Tuning an antibody against a fungal AB hydrolase-1 domain

The surface this antibody covers is a patchwork of strands, loops and the end of a helix, with charged side chains lying beside leucines. It belongs to an AB hydrolase-1 domain-containing protein from Agaricomycetes.

Target sequence: MNPSDASSFNHRTEKLSTGRTYHFVDQIPTDYKQGRTPTLLCVHGFPDCWYGWRYQIKPWVQRGFRVVTPDMLGYGGTDKPKDAIDYSTKRLCADLTAILDLLSIKKAVLIGHDWGAFTVSRFALWHPDRLLALAM

Starting antibody Fv: VH: QVQLVESGGGVAQPGRSLRLSCAASGFTFDDYVMHWVRQAPGKGLEWVAGIQLNEDLKYYTDSVKGRFTISRDNSRSTLYLDINSLRAEDTAVYYCARTSMDTPYYYFDLWGLGTLVTVSS VL: DIQVTQSPSSLSAFVGDRVTITCRASQGINKYLNWYQQKPGRAPKLLISSASSLQRGVPSRFTASGSGTHFTLTISSLQPEDFATYYCQQTGSYSSFAFGGGTKVDIK

In silico complex, binder last:
Amino acid sequence: MNPSDASSFNHRTEKLSTGRTYHFVDQIPTDYKQGRTPTLLCVHGFPDCWYGWRYQIKPWVQRGFRVVTPDMLGYGGTDKPKDAIDYSTKRLCADLTAILDLLSIKKAVLIGHDWGAFTVSRFALWHPDRLLALAM
Amino acid sequence: QVQLVESGGGVAQPGRSLRLSCAASGFTFDDYVMHWVRQAPGKGLEWVAGIQLNEDLKYYTDSVKGRFTISRDNSRSTLYLDINSLRAEDTAVYYCARTSMDTPYYYFDLWGLGTLVTVSS
Amino acid sequence: DIQVTQSPSSLSAFVGDRVTITCRASQGINKYLNWYQQKPGRAPKLLISSASSLQRGVPSRFTASGSGTHFTLTISSLQPEDFATYYCQQTGSYSSFAFGGGTKVDIK
């Protein structure tokens, strides 16, 4: 993983159970253990994309975390619907839980930056059962 | 011992229904994505269906959509495949498979020995 | 739907031969491709994950490469125990895990 080279990261683009298509980076540490290894779900702010996390991904993976960095709705390689109702924090948080479901992750540490911090705080309201911890 | 054991295969007439079961042992079944893969006699492998840890999230190959239902009972460590409206082309050995959880490199790291379904008139 | 096409469908070779099997995806799948070996009456066995990562216990005569849409599996010096059918599998989408048609490798 090289912060100067976006192609050195593991990219996926997937249609979520919510019907929206998201792009995200998913990096798995050595010795990953299903149900035991903690996952960091990193939510970028405005205006930004997954690449805003490029300097944190490798160090966190080396510390034994799985790191998932989506392009949030309206940014990067993710869908960009035109209706404002599609961008409610309730819908954004449903998309985040759908990413966790797709990746077979029961609970995650959510990390927010800028407007992403607002989204992750609302995640605790809507989906407390999917939340291991918050960091803002 | 870590294993998958399929059962419920047999001979059936076209249009009938059949339930296949896959009993898991030696690992925490709840933590794994599970699949069915079939192989018609003398033919290649065909992925049929998959089910996530969330039991409502299921995937099917196009040829079985609307006829097959994958399900799981985590309390019994058992995977199911309900096969409705059987057709001659459904004749195959049906394998139960466990997905390695090394995302993003999903692969099937544990397989059963299979159960044979024969559809004949 | 991501389809994979495997070639050849069969081949015959002598012990010691170098053999190459090709898998092509209908769209770019990065490195999300696996290779399996299946012997008659047995379940498939994983050889290669992530296009090129050799599984533990698999002999070093097995190598694989590729990304995007073109992938190869090579056996550098075919051994008697390598006579089997080989399958590629794409995992470029969580909604479909399609296998290639298989390549049967027979002793000559």
């Amino acid at each position: 993983m090289n912060p100067s080279d976006a192609s050195s990261f593991n990219h996926r683009t997937e249609k979520l159970s919510t019907g929206r298509t998201y792009h995200f980076v998913d990096q798995i540490p050595t010795d990953y253990k299903q149900g035991r290894t903690p996952t960091l779900l990193c939510v970028h702010g405005f205006p930004d994309c997954w690449y805003g996390w490029r300097y944190q991904i490798k160090p966190w993976v080396q510390r034994g975390f799985r790191v998932v960095t989506p392009d949030m709705l309206g940014y990067g390689g993710t869908d960009k619907p035109k209706d404002a109702i599609d961008y409610s924090t309730k819908r954004l948080c449903a998309d985040l839980t759908a990413i966790l479901d797709l990746l077979s992750i029961k609970k995650a540490v959510l990390i927010g930056h800028d407007w992403g911090a607002f989204t992750v705080s609302r995640f605790a309201l809507w989906h407390p059962d999917r939340l291991l911890a918050l960091a803002m | 011992q870590v294993q998958l054991v399929e059962s419920g295969g047999g001979v059936a007439q076209p249009g009938r229904s059949l339930r296949l079961s896959c009993a898991a042992s030696g690992f925490t079944f709840d933590d794994y994505v599970m699949h069915w893969v079939r192989q018609a006699p003398g033919k290649g492998l065909e992925w049929v269906a998959g089910i996530q840890l969330n039991e409502d999230l299921k995937y099917y190959t196009d040829s079985v959509k609307g006829r097959f239902t994958i399900s799981r009972d985590n309390s019994r460590s058992t995977l199911y495949l309900d096969i409705n409206s059987l057709r001659a082309e459904d004749t195959a050995v049906y394998y139960c498979a466990r997905t390695s959880m090394d995302t993003p490199y999903y692969y099937f790291d544990l397989w059963g020995l299979g159960t044979l379904v024969t559809v004949s008139s | 739907d991501i389809q994979v096409t495997q070639s050849p469908s069969s081949l015959s070779a002598f012990v010691g031969d170098r053999v190459t099997i090709t898998c092509r995806a209908s769209q770019g799948i990065n490195k999300y491709l696996n290779w399996y070996q299946q012997k008659p009456g047995r379940a498939p066995k994983l050889l290669i994950s992530s296009a090129s990562s050799l599984q533990r216990g698999v002999p070093s005569r097995f190598t694989a490469s590729g990304s995007g849409t073109h992938f190869t599996l090579t056996i550098s010096s075919l051994q008697p125990e390598d006579f089997a059918t080989y399958y590629c599998q794409q995992t470029g989408s969580y909604s479909s895990f399609a296998f290639g048609g298989g390549t049967k490798v027979d002793i000559k």

Residues are numbered sequentially along each chain, not by an antibody scheme. All structures and binding effects here are computed predictions, not laboratory measurements.

At the start, heavy-chain Asp31 forms a salt bridge with target Lys106, CDR-H2 meets target Leu102 and Ser104, and CDR-H3 rests against target Ile28 and Gln34. The light chain gathers around target Arg12. This antibody is the current lead until a design improves on it.

1. Problem: Heavy-chain Asp102, in CDR-H3, only grazes target Tyr32. What does removing its charge with D102Q do? Solution: Predicted binding is about the same, and the swap is not kept. Glutamine brushes target Ile28 and Tyr32, so in this setting neither side chain seems engaged enough to matter.

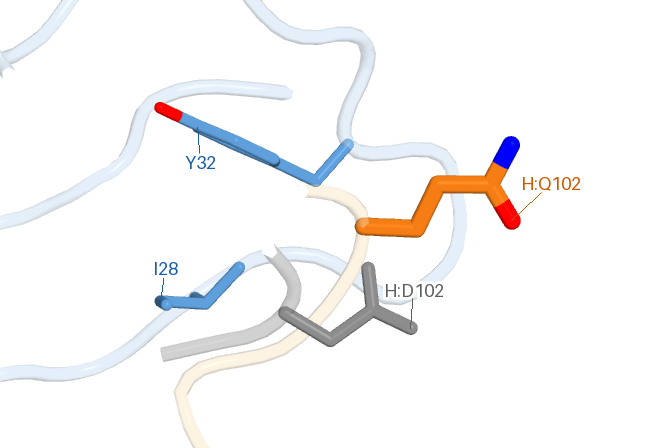
Heavy-chain D102Q near target Ile28 and Tyr32, with the old side chain gray, the new one orange and target residues blue. The close-ups each come from a single predicted structure, whose polar contacts are dashed; the text follows the consensus of the predictions, so the two can differ.

2. Problem: Heavy-chain Asn54, in CDR-H2, has no lasting target contact, while light-chain Gly92, in CDR-L3, hydrogen-bonds to target Arg12 through its backbone. How does heavy-chain N54Q + light-chain G92S fare? Solution: It is predicted to bind far worse and is dropped. The antibody cannot be placed reliably on the target. CDR-L3 may need glycine's small size or backbone freedom, though either swap could be responsible.

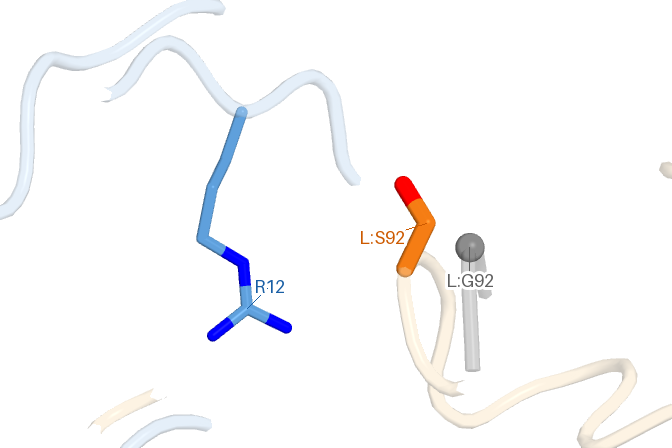
Light-chain G92S beside target Arg12.

3. Problem: Heavy-chain Met101, in CDR-H3, lies against target Gln34. Light-chain Tyr32, in CDR-L1, hydrogen-bonds to target Asn10 and leans on Arg12. What follows from heavy-chain M101L + light-chain Y32L? Solution: Expected affinity hardly moves, so the current lead stays. Heavy-chain Leu101 keeps the Gln34 contact and adds a backbone hydrogen bond there, while heavy-chain Asp102 gains a salt bridge to target Lys33. Light-chain Leu32 merely skims Arg12. Gains and losses may cancel.

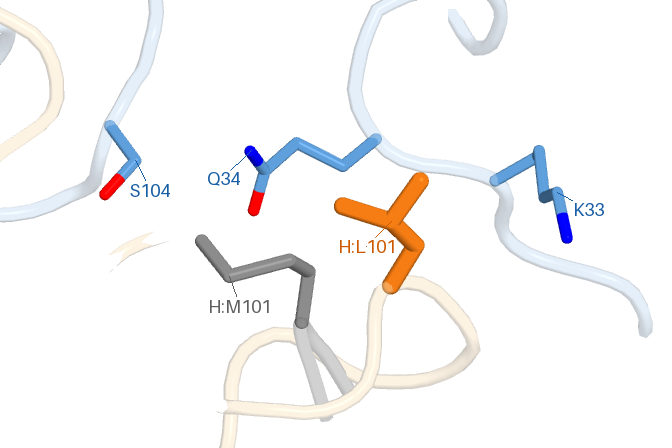
Heavy-chain M101L with target Lys33, Gln34 and Ser104.

4. Problem: Heavy-chain Leu57, in CDR-H2, lightly touches target Ser17 and Asp101, and heavy-chain Tyr105, in CDR-H3, has no steady partner. What does L57I + Y105I do? Solution: The pair is expected to enhance affinity and becomes the current lead. Ile57 settles against target Asp101, and heavy-chain Gln52 and Asn54 both gain hydrogen bonds to that residue. Ile105 makes no steady contact. A snugger CDR-H2 is a plausible cause, but the swaps are not tested separately.

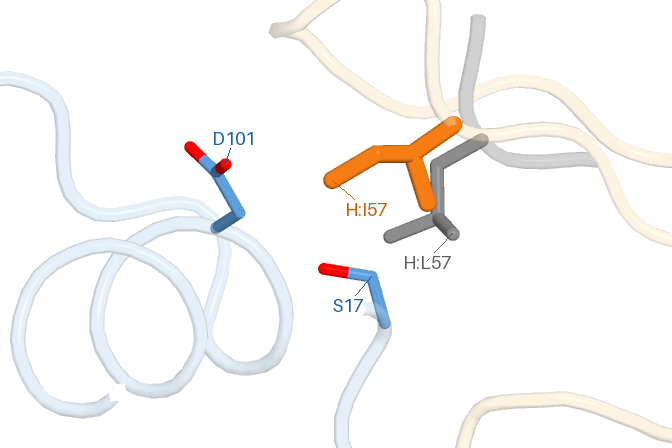
Heavy-chain L57I with target Ser17 and Asp101.

5. Problem: Heavy-chain Thr103, in CDR-H3, contacts target Ile28 and Arg66. Light-chain Tyr94, in CDR-L3, spans target Arg12, Glu14, Leu102 and Leu103. What comes of heavy-chain T103V + light-chain Y94L? Solution: This design is predicted to bind far better, and both swaps are carried forward. Leu94 fits against target Arg12, Glu14 and Leu102, and its backbone hydrogen-bonds to Glu14. Val103 has no steady contact, but heavy-chain Tyr106 gains a hydrogen bond to target Arg66. Together, the two nonpolar replacements may let the loops seat more favorably.

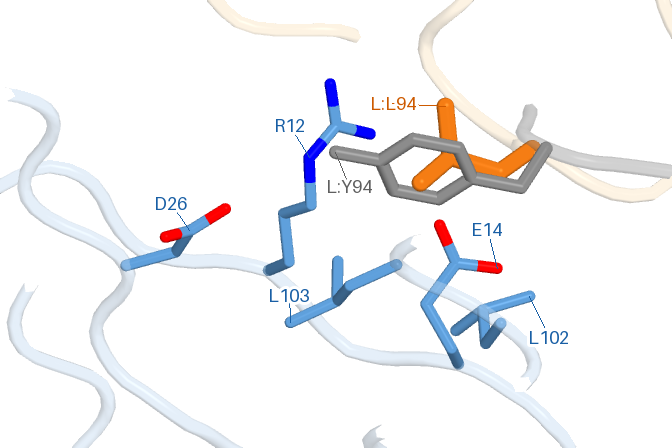
Light-chain Y94L among target Arg12, Glu14, Asp26, Leu102 and Leu103.

6. Problem: Heavy-chain Ile57 now rests on target Asp101, and light-chain Leu94 on target Arg12, Glu14 and Leu102. How does heavy-chain I57G + light-chain L94Y compare? Solution: It is expected to reduce affinity sharply and is set aside. No dependable arrangement of the complex emerges. Glycine removes the side chain that met Asp101, and tyrosine undoes part of the previous design, so two patches may suffer at once.

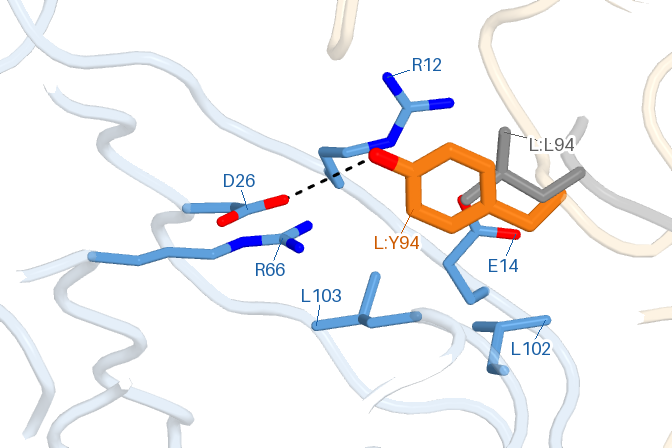
Light-chain L94Y with target residues including Arg12, Glu14 and Leu102.

7. Problem: Heavy-chain Tyr59, in CDR-H2, just reaches target Leu102. What happens when Y59E puts an acid there? Solution: The antibody is predicted to bind much worse, so tyrosine stays. Glu59 finds no steady partner, and heavy-chain Gln52 loses its hydrogen bond to the target Asp101 backbone, although heavy-chain Tyr106 gains one to the target Leu103 backbone. The ring may support CDR-H2, and a negative charge may sit poorly near Asp101.

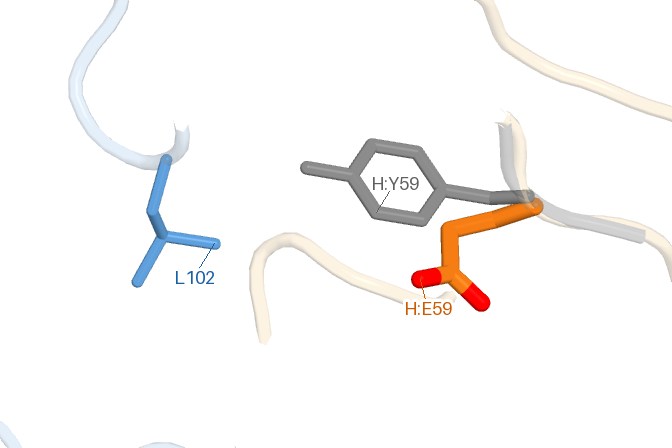
Heavy-chain Y59E beside target Leu102.

8. Problem: Light-chain Ser93 grazes target Glu14, and its neighbor Leu94 contacts target Arg12, Glu14 and Leu102. What do the two aromatic rings of S93Y + L94W bring? Solution: They are expected to reduce affinity greatly, and neither is kept. The modelled placement is too uncertain to show new contacts. Two bulky side chains could crowd CDR-L3 where its backbone approaches the target strand.

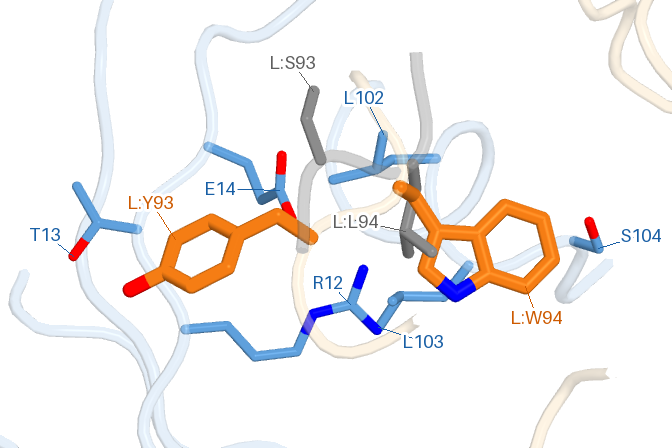
Light-chain S93Y + L94W with target residues including Arg12, Glu14 and Leu102.

9. Problem: Heavy-chain Tyr106, in CDR-H3, hydrogen-bonds to target Arg66, while light-chain Ser93 brushes target Glu14. What is the effect of heavy-chain Y106W + light-chain S93T? Solution: Predicted binding is far worse, and the current lead stands. Trp106 lies against target Leu103 and Ser104 without the Arg66 bond, and Thr93 still only brushes Glu14. Heavy-chain Pro104 gains a backbone hydrogen bond to target Arg12. Losing the tyrosine hydroxyl may outweigh the gains, though threonine could share the blame.

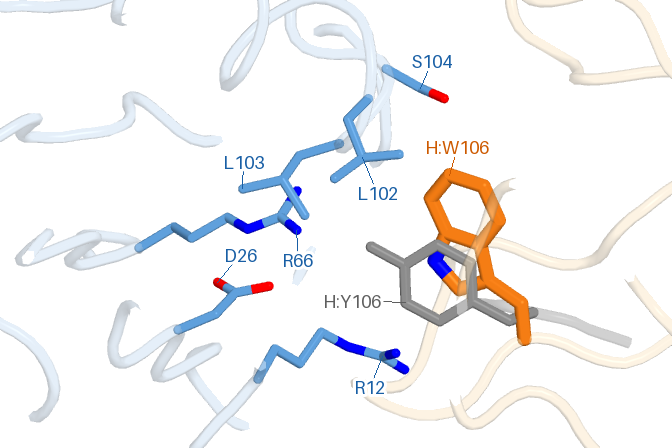
Heavy-chain Y106W with target residues including Arg66, Leu103 and Ser104.

10. Problem: Light-chain Gly92 now lightly touches target Arg12 and Glu14, while light-chain Leu94 presses against both and against target Leu102. Where does G92R + L94N lead? Solution: The pair is predicted to bind much worse and is discarded. With no trustworthy model of the complex, the reasons are guesses: arginine brings bulk and positive charge near Arg12, and asparagine is a poor partner for nonpolar Leu102.

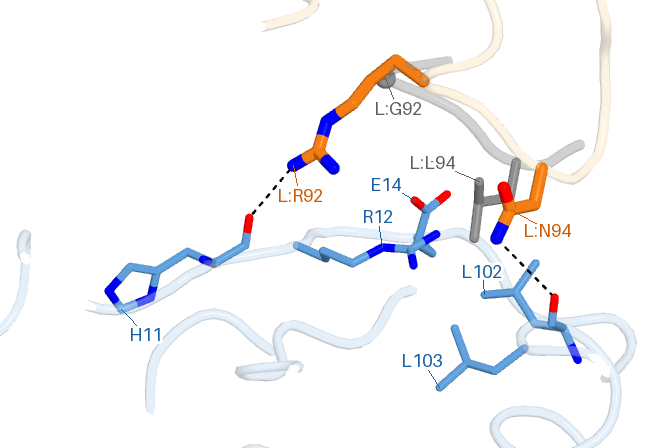
Light-chain G92R + L94N near target His11, Arg12, Glu14, Leu102 and Leu103.

11. Problem: Heavy-chain Y106F removes only the hydroxyl from the tyrosine that bonds to target Arg66. How does the antibody respond? Solution: The swap is expected to reduce affinity, so Tyr106 remains. Phenylalanine loses that bond and only skims target Leu103 and Ser104. Because this swap stands alone, it suggests that the hydroxyl itself contributes, probably by tethering the ring to Arg66.

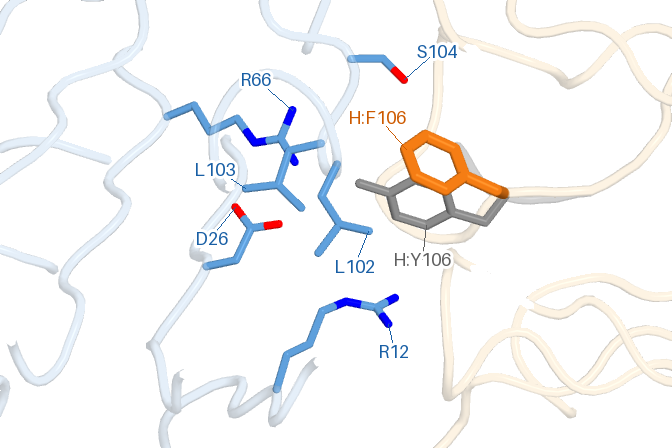
Heavy-chain Y106F with target residues including Arg66, Leu103 and Ser104.

12. Problem: Heavy-chain Tyr59 has only its glancing contact with target Leu102. What does the larger ring of Y59W do? Solution: This design is predicted to bind far worse and is not kept. Trp59 touches Leu102 just as lightly, while heavy-chain Asn54 loses its hydrogen bond and packing with target Asp101. Both glutamate and tryptophan here disturb a neighbor's hold on Asp101, which suggests that tyrosine helps shape the loop.

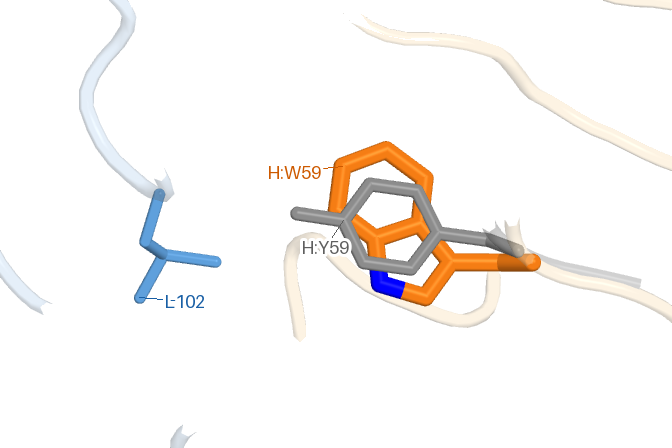
Heavy-chain Y59W beside target Leu102.

13. Problem: Heavy-chain Leu53, in CDR-H2, lies against target Ser104 and Lys106. Light-chain Tyr32 bonds to the target His11 backbone and leans on Arg12. How does heavy-chain L53Y + light-chain Y32W fare? Solution: It is expected to reduce affinity steeply, leaving the current lead in place. Tyr53 keeps leucine's contacts and adds hydrogen bonds to the backbone of target Ile105 and Lys106. Trp32 meets target Asn10 and Arg12, and heavy-chain Val103 reaches target Tyr32. However, the His11 bond is gone and heavy-chain Asn54 releases target Asp101, losses that may outweigh the additions.

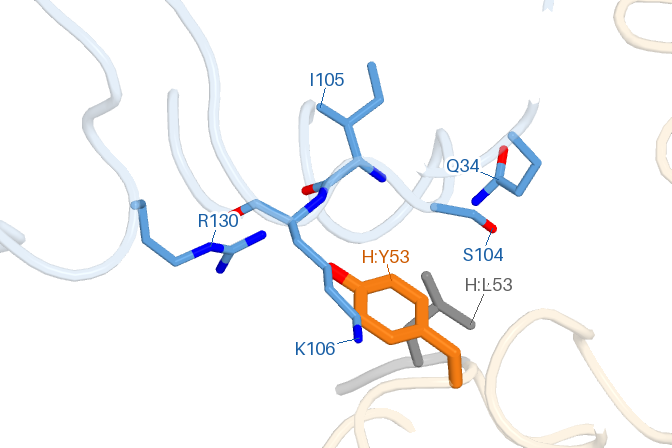
Heavy-chain L53Y with target residues including Ser104, Ile105 and Lys106.

14. Problem: Heavy-chain Leu53 contacts target Ser104 and Lys106, and light-chain Gly92 grazes target Arg12 and Glu14. What results from heavy-chain L53P + light-chain G92N? Solution: The design is predicted to bind far worse, and both swaps are dropped. Its position on the target is unresolved. Proline may distort CDR-H2, and asparagine may not fit where glycine does, but their effects cannot be separated.

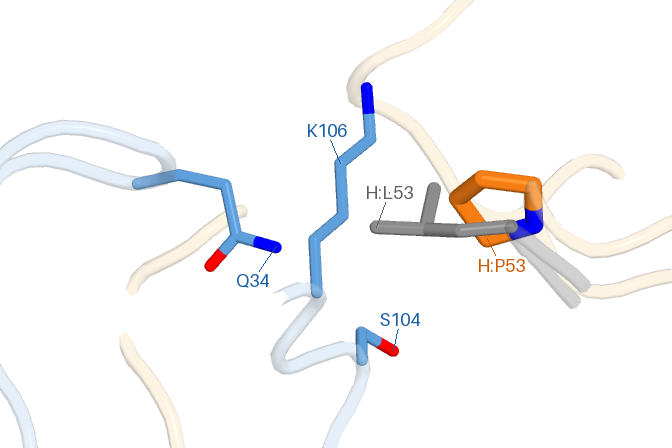
Heavy-chain L53P, laid onto the earlier design's pose, near target Gln34, Ser104 and Lys106.

15. Problem: In the current lead, heavy-chain Asp102 has no steady target contact. What does D102Q do in this setting? Solution: It is expected to enhance affinity greatly and joins the current lead. Gln102 rests against target Lys33, while heavy-chain Val103 packs against target Thr30 and Tyr32 and forms a backbone-to-backbone hydrogen bond with the latter. The same swap makes little difference in design 1, so the intervening swaps, perhaps the adjacent valine, seem to let a neutral side chain draw CDR-H3 onto this target loop.

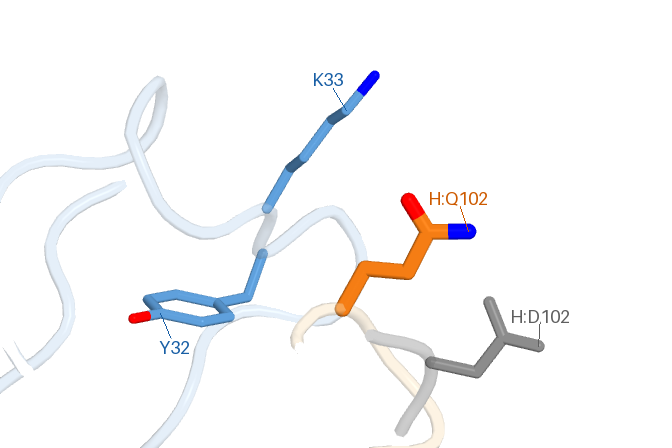
Heavy-chain D102Q with target Tyr32 and Lys33.

16. Problem: Heavy-chain Ile105 now contacts target Tyr32. Light-chain Tyr32 covers target His11 and Arg12 and bonds to the His11 backbone. What does trimming both, with heavy-chain I105V + light-chain Y32L, do? Solution: The antibody is predicted to bind worse, so neither swap is kept. Val105 still meets target Tyr32, but Leu32 retains only Arg12. Heavy-chain Val103 loses its backbone bond to target Tyr32, and light-chain Ser93 its bond to target Glu14. The smaller side chains may loosen both patches. Y32L also appears in the neutral design 3, so it cannot simply take the blame.

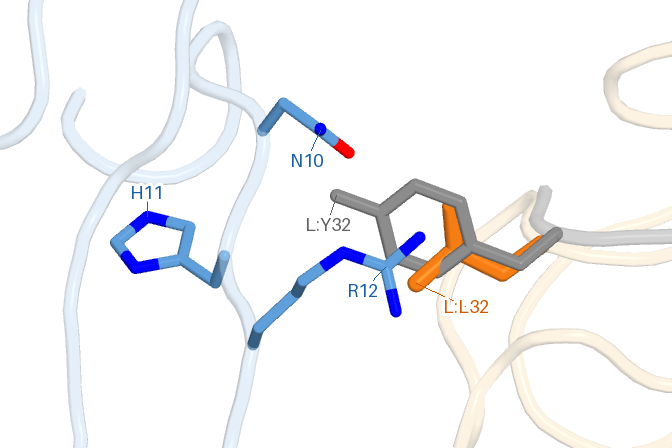
Light-chain Y32L with target Asn10, His11 and Arg12.

Design 15 is the best overall and is predicted to bind far better than the start, with a confidently modelled interface. It carries heavy-chain L57I + D102Q + T103V + Y105I and light-chain Y94L.

Final antibody Fv: VH: QVQLVESGGGVAQPGRSLRLSCAASGFTFDDYVMHWVRQAPGKGLEWVAGIQLNEDIKYYTDSVKGRFTISRDNSRSTLYLDINSLRAEDTAVYYCARTSMQVPIYYFDLWGLGTLVTVSS VL: DIQVTQSPSSLSAFVGDRVTITCRASQGINKYLNWYQQKPGRAPKLLISSASSLQRGVPSRFTASGSGTHFTLTISSLQPEDFATYYCQQTGSLSSFAFGGGTKVDIK

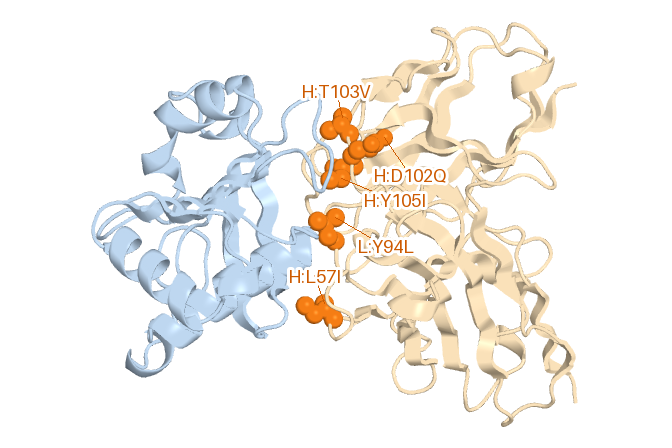
The final complex, with the target pale blue, the antibody pale orange and side chains that differ from the start as orange spheres.

The predictions favor a binder that holds three patches. Around target Asp101 to Lys106, they favor hydrogen-bonding amides at heavy-chain Gln52 and Asn54, aliphatic packing from heavy-chain Leu53 and Ile57, and an acid at heavy-chain Asp31 facing the lysine. Heavy-chain Tyr59 is preferred despite its slight contact, and heavy-chain Tyr106 supplies a hydroxyl for target Arg66.

Along the target strand from His11 to Glu14, the favored light chain offers hydrogen bonds from Asn30 and Tyr32, together with a compact CDR-L3. There, the backbones of Thr91 and Gly92 bond to target Arg12, small polar Ser93 meets target Glu14, and nonpolar Leu94 reaches across to target Leu102. On the target loop from Thr30 to Gln34, the predictions favor uncharged heavy-chain Met101, Gln102, Val103 and Ile105, which together combine side-chain packing with backbone pairing.

The predictions disfavor swaps that loosen the hold on target Asp101 or Arg66, even when new contacts appear elsewhere. Every design that enlarges light-chain Gly92, Ser93 or Leu94 is also predicted to bind far worse, although each of those designs contains two swaps.